# Shaping a minibinder for a Serratia pyocin domain protein

The target is an S-type pyocin domain-containing protein from Serratia, possibly just one domain of it.

Target sequence: MILSGIYGETNAKGKYSGRDYNTDKAGGPIQNLDWRTANIDRAGVDKVKLHTGRFMESPESKVMIDRLEKVLQGKLQAMETDKRFYTHEIRELERYQNLGIKDGEIPENYDEVWNNTHAAPLEDYKIDERTQSLYTPEAEEAYRKAEEGT

Starting binder, 91 residues: QKKKKKKKMKKKKKRLMKFAREIKRELGIPPSEQRDLRRNFLIFLRLHPGASLEEQEAILKRLLRNLFLGNEEAYRRAVKLLRRFIEAQKQ

Predicted starting complex, target first:
């Protein structure tokens, strides 16, 4: 066993994510999940908010969360992008929890943990972000504007 | 107080985000990972608001190593930019 606490160690390349990641530090084995069957509800949206709030300011996530709130209010019909974002963020949170990371906690090796738990849900759901975005064009524009303003 | 601490942090954030943009511009971060750089730098600010320049360099260097895993040339160039970023803060 290589010292599994060595930061940056990877042992696989994600078939869909294209990321090098560590399958032993991703919060459990890859599963076969389907984002198309997502039912967006209050409990799930609260989980999305919990997890995205861990990472502080994300203008693209804020746009997507505002969309999810409108879906809950019946003011917006969920699109495929909404379902992918929703399921991805919840699954990422689950993988953080499986690693023993408390809600709101940012571990010392946060870049390694995030990479592994971001890559793995993309494999769980078979999402290639290049063709199946997690963000609407409006959310991507919000990111672009924030990046230009800082 | 609260206002002064917020102003100081806003300045630190602006400086760090400018550095992140320089890395993106000079090295051409792949689109799938462009958000990684910004995310990790924002987390750095949250966890290390009082970091010394030595601590900043060490932590940011680790983050750049992870971002450019498997690309030694990009990493070397990123470290060069990091050293300039740190030196600019000394004066």
């Amino acid at each position: 066993m290589i010292l599994s606490g060595i930061y940056g160690e990877t042992n696989a390349k994600g078939k869909y994510s294209g990321r090098d990641y560590n399958t032993d530090k991703a919060g459990g084995p890859i599963q076969n999940l389907d984002w198309r069957t997502a039912n967006i509800d209050r409990a799930g949206v609260d989980k999305v908010k919990l997890h995205t709030g861990r990472f502080m300011e994300s203008p693209e996530s804020k746009v997507m969360i505002d969309r999810l709130e409108k879906v809950l209010q019946g003011k917006l019909q969920a699109m495929e992008t909404d379902k992918r974002f929703y399921t991805h963020e919840i699954r990422e949170l689950e993988r953080y929890q499986n690693l023993g990371i408390k809600d709101g906690e940012i571990p010392e090796n946060y870049d390694e943990v995030w990479n592994n738990t971001h890559a793995a849900p993309l494999e769980d759901y078979k999402i290639d972000e290049r063709t199946q975005s997690l963000y609407t064009p409006e959310a991507e524009e919000a990111y672009r504007k924030a990046e230009e303003g800082t | 107080q609260k206002k002064k601490k917020k102003k100081k942090m806003k300045k630190k954030k602006k400086r760090l985000m400018k550095f992140a943009r320089e890395i993106k511009r000079e090295l051409g971060i792949p689109p799938s990972e462009q958000r990684d750089l910004r995310r990790n730098f924002l987390i750095f600010l949250r966890l290390h608001p009082g970091a010394s320049l030595e601590e900043q360099e060490a932590i940011l260097k680790r983050l750049l190593r992870n971002l450019f895993l498997g690309n030694e040339e990009a990493y070397r160039r990123a470290v060069k930019l990091l050293r300039r970023f740190i030196e600019a803060q000394k004066q």

The target's site combines a hydrophobic patch (Phe55, Met56, Ile106, Tyr110, Trp114), charged residues such as Arg19 and Asp111, and a C-terminal helix bearing Glu140, Tyr143 and Glu147. The binder lays helix 2 across the patch, with further contacts from helices 1 and 3.

All structures and outcomes here are computed predictions, not experimental measurements. Each round mutates the best design so far, called the reference, and is compared with it.

## Helix 2 and its flanks

Round 1. What does K18I/L69F do in binder helix 1 and a loop?

Prediction: It ranks far lower. Lys18 and Leu69 only graze target Thr150 and Thr10, respectively, yet the variant cannot be placed reliably. Such light contacts do not explain the drop.

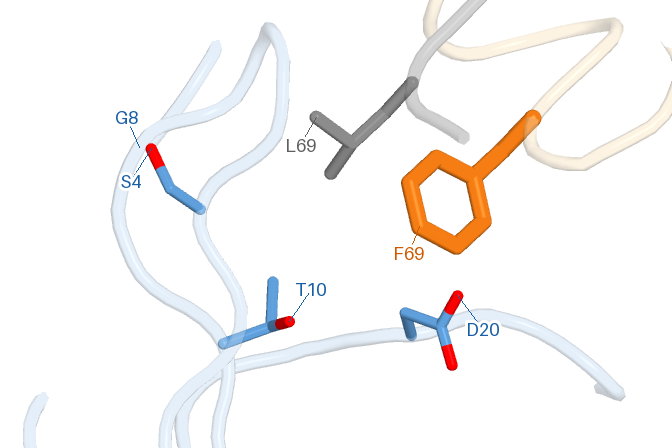
L69F near target Thr10 and Asp20, with the old side chain gray, the new one orange and target residues blue. Here and below, any dashes link polar atoms that lie close in one sampled model; the description keeps to bonds found in a majority of the models.

Round 2. How does R38L/R39I fare in helix 2?

Prediction: Far lower. In the reference, Arg38 rests on target Tyr143, and Arg39 on target Phe55 and Trp114; the variant's position is uncertain. Arginine may suit these rings through its reach and positive charge.

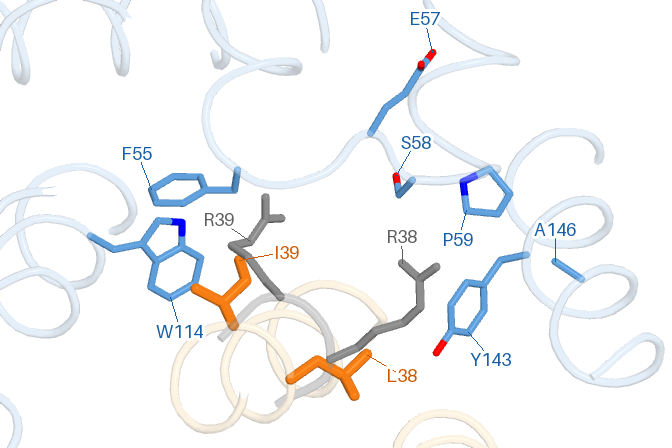
R38L/R39I beside target Phe55, Trp114 and Tyr143.

Round 3. Does L67F in helix 3 make a difference?

Prediction: The rank is about level, so the reference stays. Neither leucine nor phenylalanine keeps a lasting contact with the target.

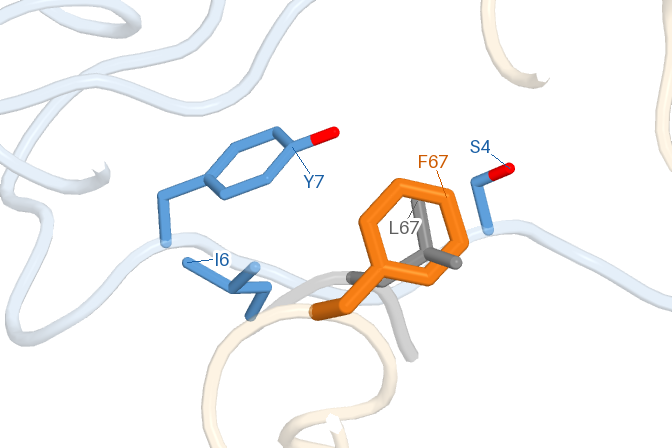
L67F near target Ser4, Ile6 and Tyr7.

Round 4. What about I43M/R62Y, spanning helices 2 and 3?

Prediction: The pair ranks far lower. Ile43 normally meets target Ile106 and Tyr110, while Arg62 hydrogen-bonds to the target's Glu108 backbone and forms a salt bridge with its Asp111. No dependable binding mode remains. Tyrosine cannot supply that bridge, but either mutation could be responsible.

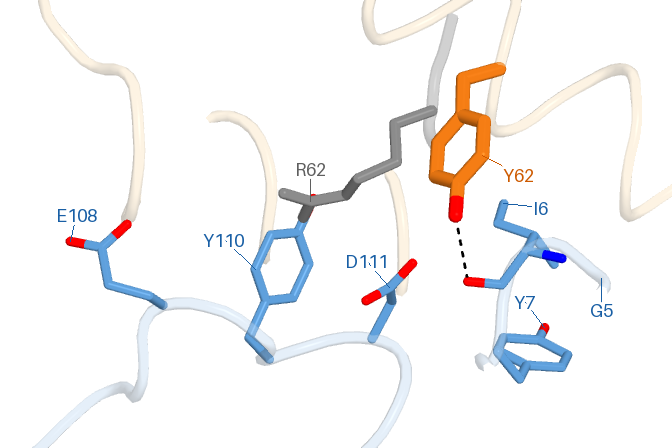
R62Y beside target Tyr7, Glu108 and Asp111.

Round 5. What follows from N40M in helix 2?

Prediction: It ranks lower. Asn40 sits against target Tyr110 and Asp111, and methionine leaves the docking unclear. A small polar group may fit better beside that acid.

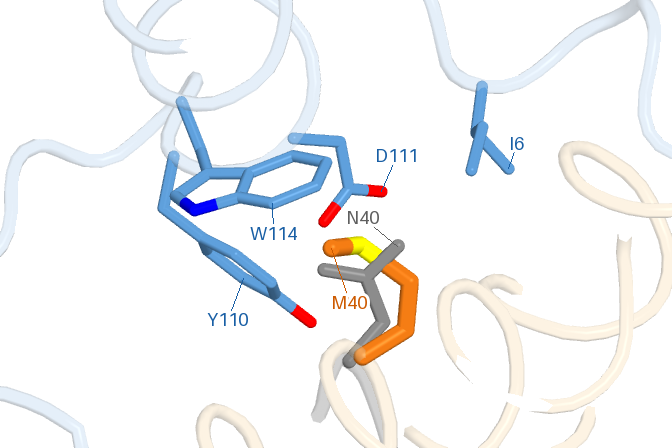
N40M beside target Tyr110, Asp111 and Trp114.

Round 6. And R35L/L47A, toward opposite ends of helix 2?

Prediction: This also ranks lower. Arg35 leans on target Tyr143, and Leu47 on target Ile106 and Tyr110. Shortening both plausibly removes useful packing, though the new complex is too uncertain to tell.

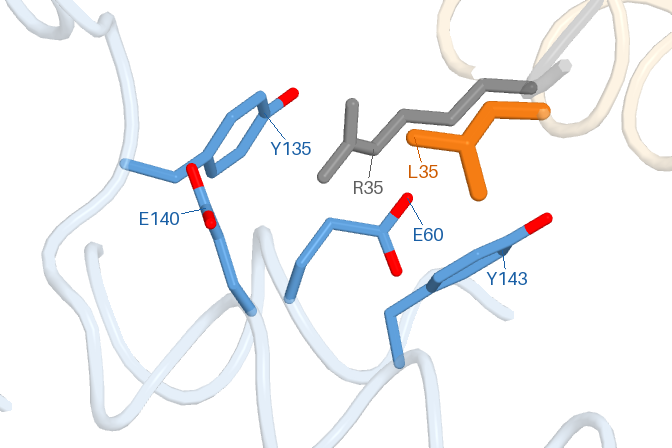
R35L, laid onto the reference pose, near target Glu60, Glu140 and Tyr143.

## The target's charged rim and hydrophobic patch

Round 7. What does S32Y do early in helix 2?

Prediction: It ranks higher and becomes the reference. Ser32 only brushes target Arg19, whereas Tyr32 lies against target Arg19 and Arg130, probably because a broad ring suits arginine's flat, charged end. Binder Arg62 also gains a hydrogen bond to target Tyr7.

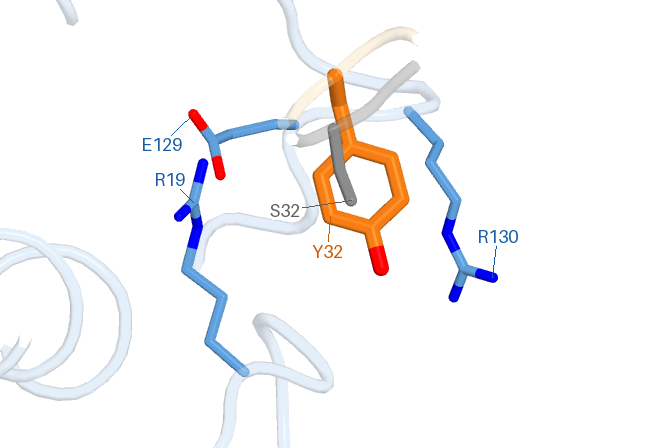
S32Y beside target Arg19, Glu129 and Arg130.

Round 8. With Tyr32 carried forward, how does R39M/I43M fare in helix 2?

Prediction: It ranks far lower. Both methionines keep their predecessors' target partners: Phe55 and Trp114 for position 39, and Phe55, Ile106 and Tyr110 for position 43. Elsewhere, binder Lys13 loses its salt bridge to target Glu57, while Met17 and Asn40 come off target Thr150 and Tyr110. The altered shapes may disturb the wider fit.

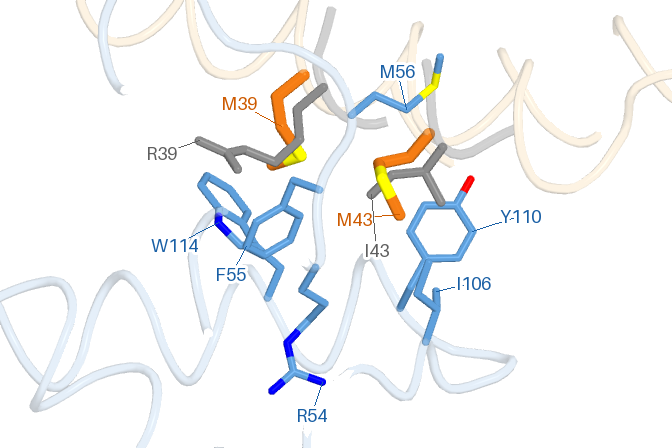
R39M/I43M among target Phe55, Ile106, Tyr110 and Trp114.

Round 9. What does I43M do alone?

Prediction: Again the rank is far lower. Ile43's seat on target Phe55, Ile106 and Tyr110 gives way to an unresolved arrangement. Methionine is also hydrophobic, so isoleucine's compact, branched shape appears to matter, consistent with rounds 4 and 8.

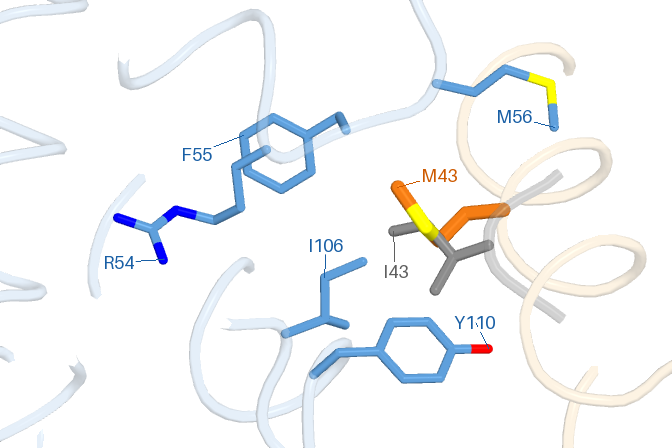
I43M beside target Phe55, Ile106 and Tyr110.

## Contacts near the target's two ends

Round 10. How does helix 1 respond to M17D?

Prediction: The design ranks far lower. Met17 touches target Thr150, but with aspartate the binder has no clear placement. A short acid may lose that packing and be repelled by target Glu147.

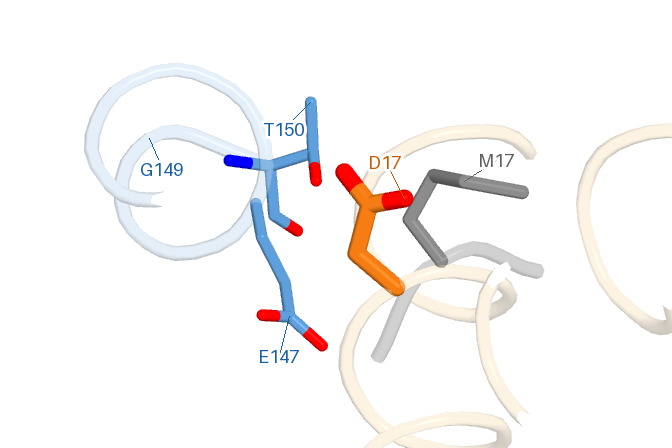
M17D, laid onto the reference pose, near target Glu147 and Thr150.

Round 11. What happens with L69V in the loop?

Prediction: It falls far below the reference. Leu69 now rests on target Thr10, while Val69 merely skims target Leu3. Valine may lack the shape to keep leucine's contact.

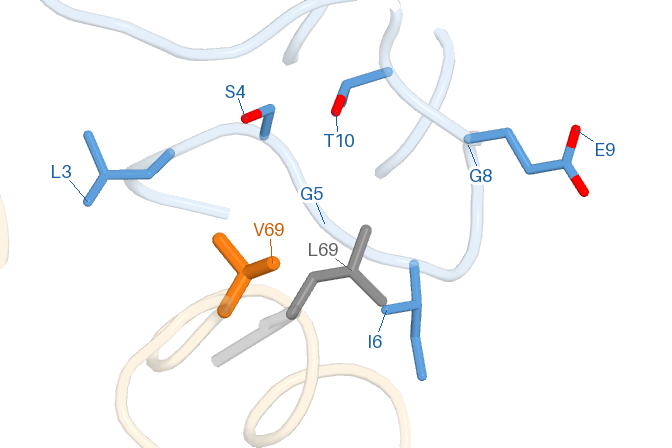
L69V near target Leu3 and Thr10.

Round 12. What is the effect of R38A in helix 2?

Prediction: A far lower rank. Alanine gives up arginine's contact with target Tyr143, and the binder shifts. Binder Arg21 gains a salt bridge to target Glu147, but the target's Glu57 and Thr150 lose their contacts with binder Lys13 and Met17. Arg38 seems to help set the binder's orientation.

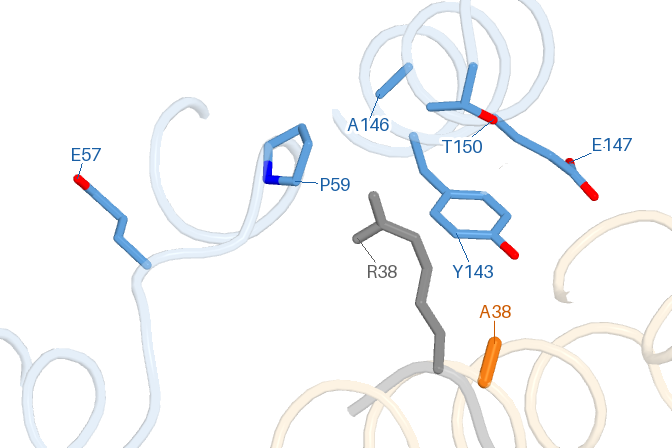
R38A near target Tyr143, Glu147 and Thr150.

Round 13. Where does P31Q/L67F, in helices 2 and 3, land?

Prediction: It ranks far higher, and both mutations join the reference. Pro31 has no stable partner, whereas Gln31 hydrogen-bonds to the side chain and backbone of target Glu140 and lies against target Tyr143 and Arg144. Binder Gln34 gains a hydrogen bond to target Tyr143.

Phe67, unlike Leu67, makes a backbone hydrogen bond to target Arg19, as binder Asn66 now does. Meanwhile, Asp36 loses its salt bridge with target Arg19, and Arg39 leaves target Trp114. Glutamine's amide looks well suited to this polar stretch, and L67F alone changes little in round 3, but P31Q is not isolated, so the gain belongs to the pair.

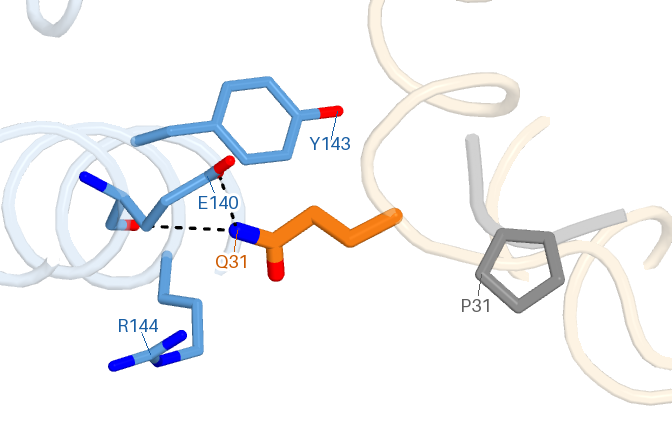
P31Q beside target Glu140, Tyr143 and Arg144.

## The binder's loop and the length of helix 2

Round 14. What comes of R39K/L69K?

Prediction: It ranks far lower. Arg39 contacts target Phe55 and Leu69 contacts target Thr10; with two lysines, the complex is poorly defined. Position 39 keeps its charge while position 69 gains one, and their effects cannot be separated.

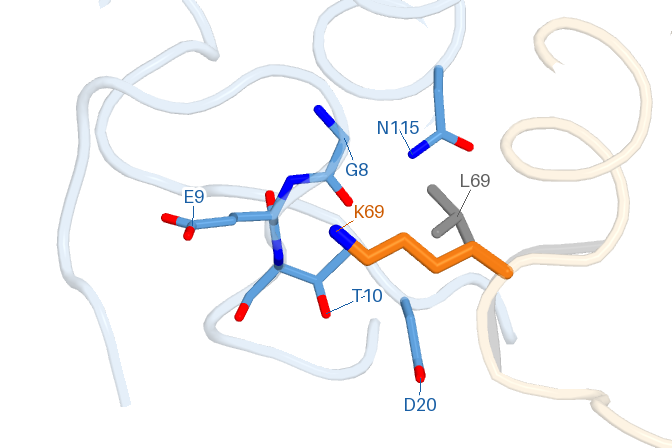
L69K, laid onto the reference pose, near target Thr10 and Asp20.

Round 15. How does L47K compare?

Prediction: Far lower. Leu47 meets target Tyr110. Lysine keeps that contact, adding a hydrogen bond to the target's Ile106 backbone and a salt bridge with its Glu108. However, the binder moves: Met17 and Asn40 leave target Thr150 and Tyr110, and Gln31 loses its bond to the target's Glu140 backbone. These losses apparently outweigh the local gains.

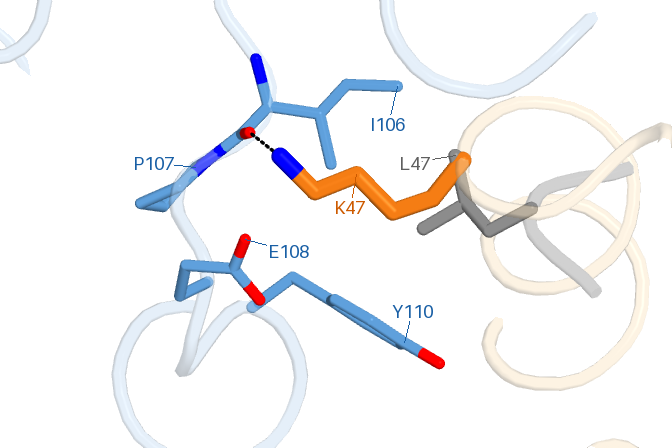
L47K beside target Ile106, Glu108 and Tyr110.

Round 16. What does N40V bring?

Prediction: The rank is far lower. Asn40 nestles against target Tyr110, while the valine variant finds no convincing placement. Together with N40M, this suggests a preference for asparagine's polarity or shape.

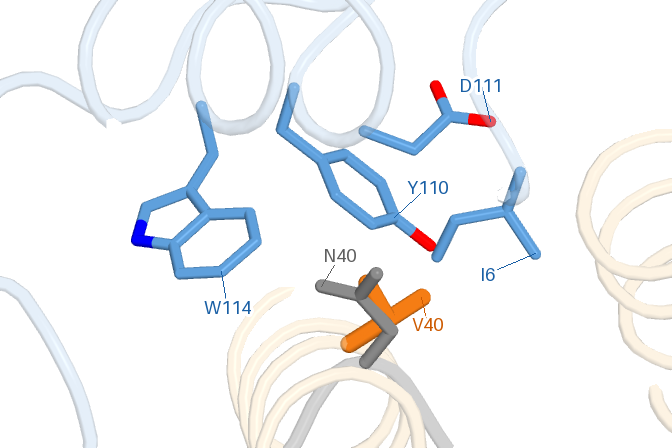
N40V beside target Tyr110, Asp111 and Trp114.

Round 17. How does Q31S/Q34L fare?

Prediction: This pair ranks far lower. The glutamines hydrogen-bond to target Glu140 and Tyr143, and without them the docking is doubtful. Serine's shorter reach, leucine's nonpolar side chain or both could account for this.

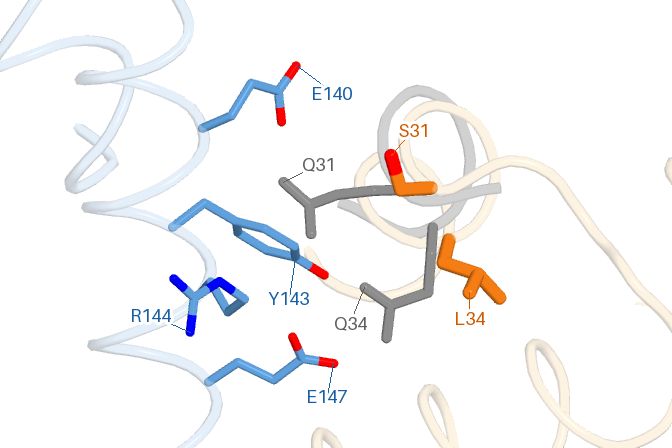
Q31S/Q34L near target Glu140, Tyr143 and Arg144.

Round 18. What about P30E/D36N, in helix 2 and the loop before it?

Prediction: The rank is essentially unchanged, and the reference stays. Neither residue at position 30 holds a target contact. Asn36 touches target Trp114 as Asp36 does, and binder Arg39 regains that ring, so the charge at position 36 seems dispensable here.

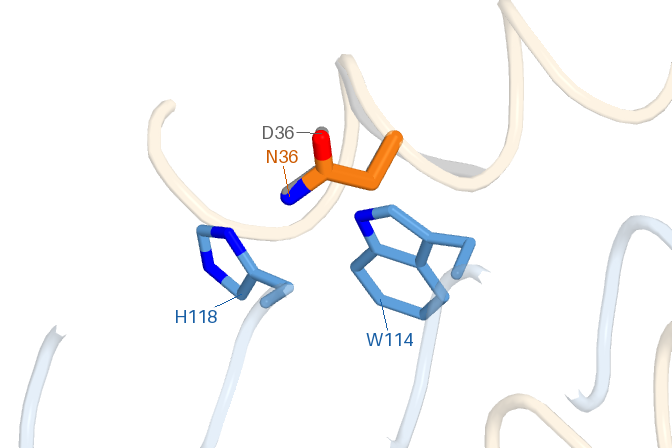
D36N beside target Trp114 and His118.

## The whole interface

The best design comes from round 13, carries P31Q/S32Y/L67F and ranks far higher than the start.

Final sequence: QKKKKKKKMKKKKKRLMKFAREIKRELGIPQYEQRDLRRNFLIFLRLHPGASLEEQEAILKRLLRNFFLGNEEAYRRAVKLLRRFIEAQKQ

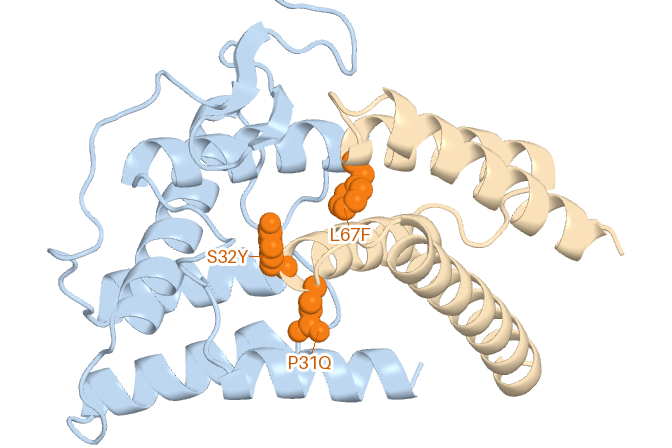
The final complex, with the target pale blue, the binder pale orange and the P31Q/S32Y/L67F side chains as orange spheres.

The predictions favor a binder with branched, hydrophobic Ile43 on the target's hydrophobic patch, supported by Leu47 and small, polar Asn40. They favor long Arg38 against target Tyr143, aromatic Tyr32 against target Arg130, and nonpolar Met17 and Leu69 beside target Thr150 and Thr10.

Evidence from paired mutations is less direct, but supports Gln31 and Gln34 hydrogen-bonding to the target's C-terminal helix, with Phe67 retained, Arg35 and Arg39 against target aromatic rings, and Arg62 opposite target Asp111.

The predictions disfavor methionine at binder position 43, methionine or valine at 40, aspartate at 17, lysine at 47, and shorter side chains at 38 or 69. Additions appear to work best at underused edges, where they leave helix 2 seated on the patch.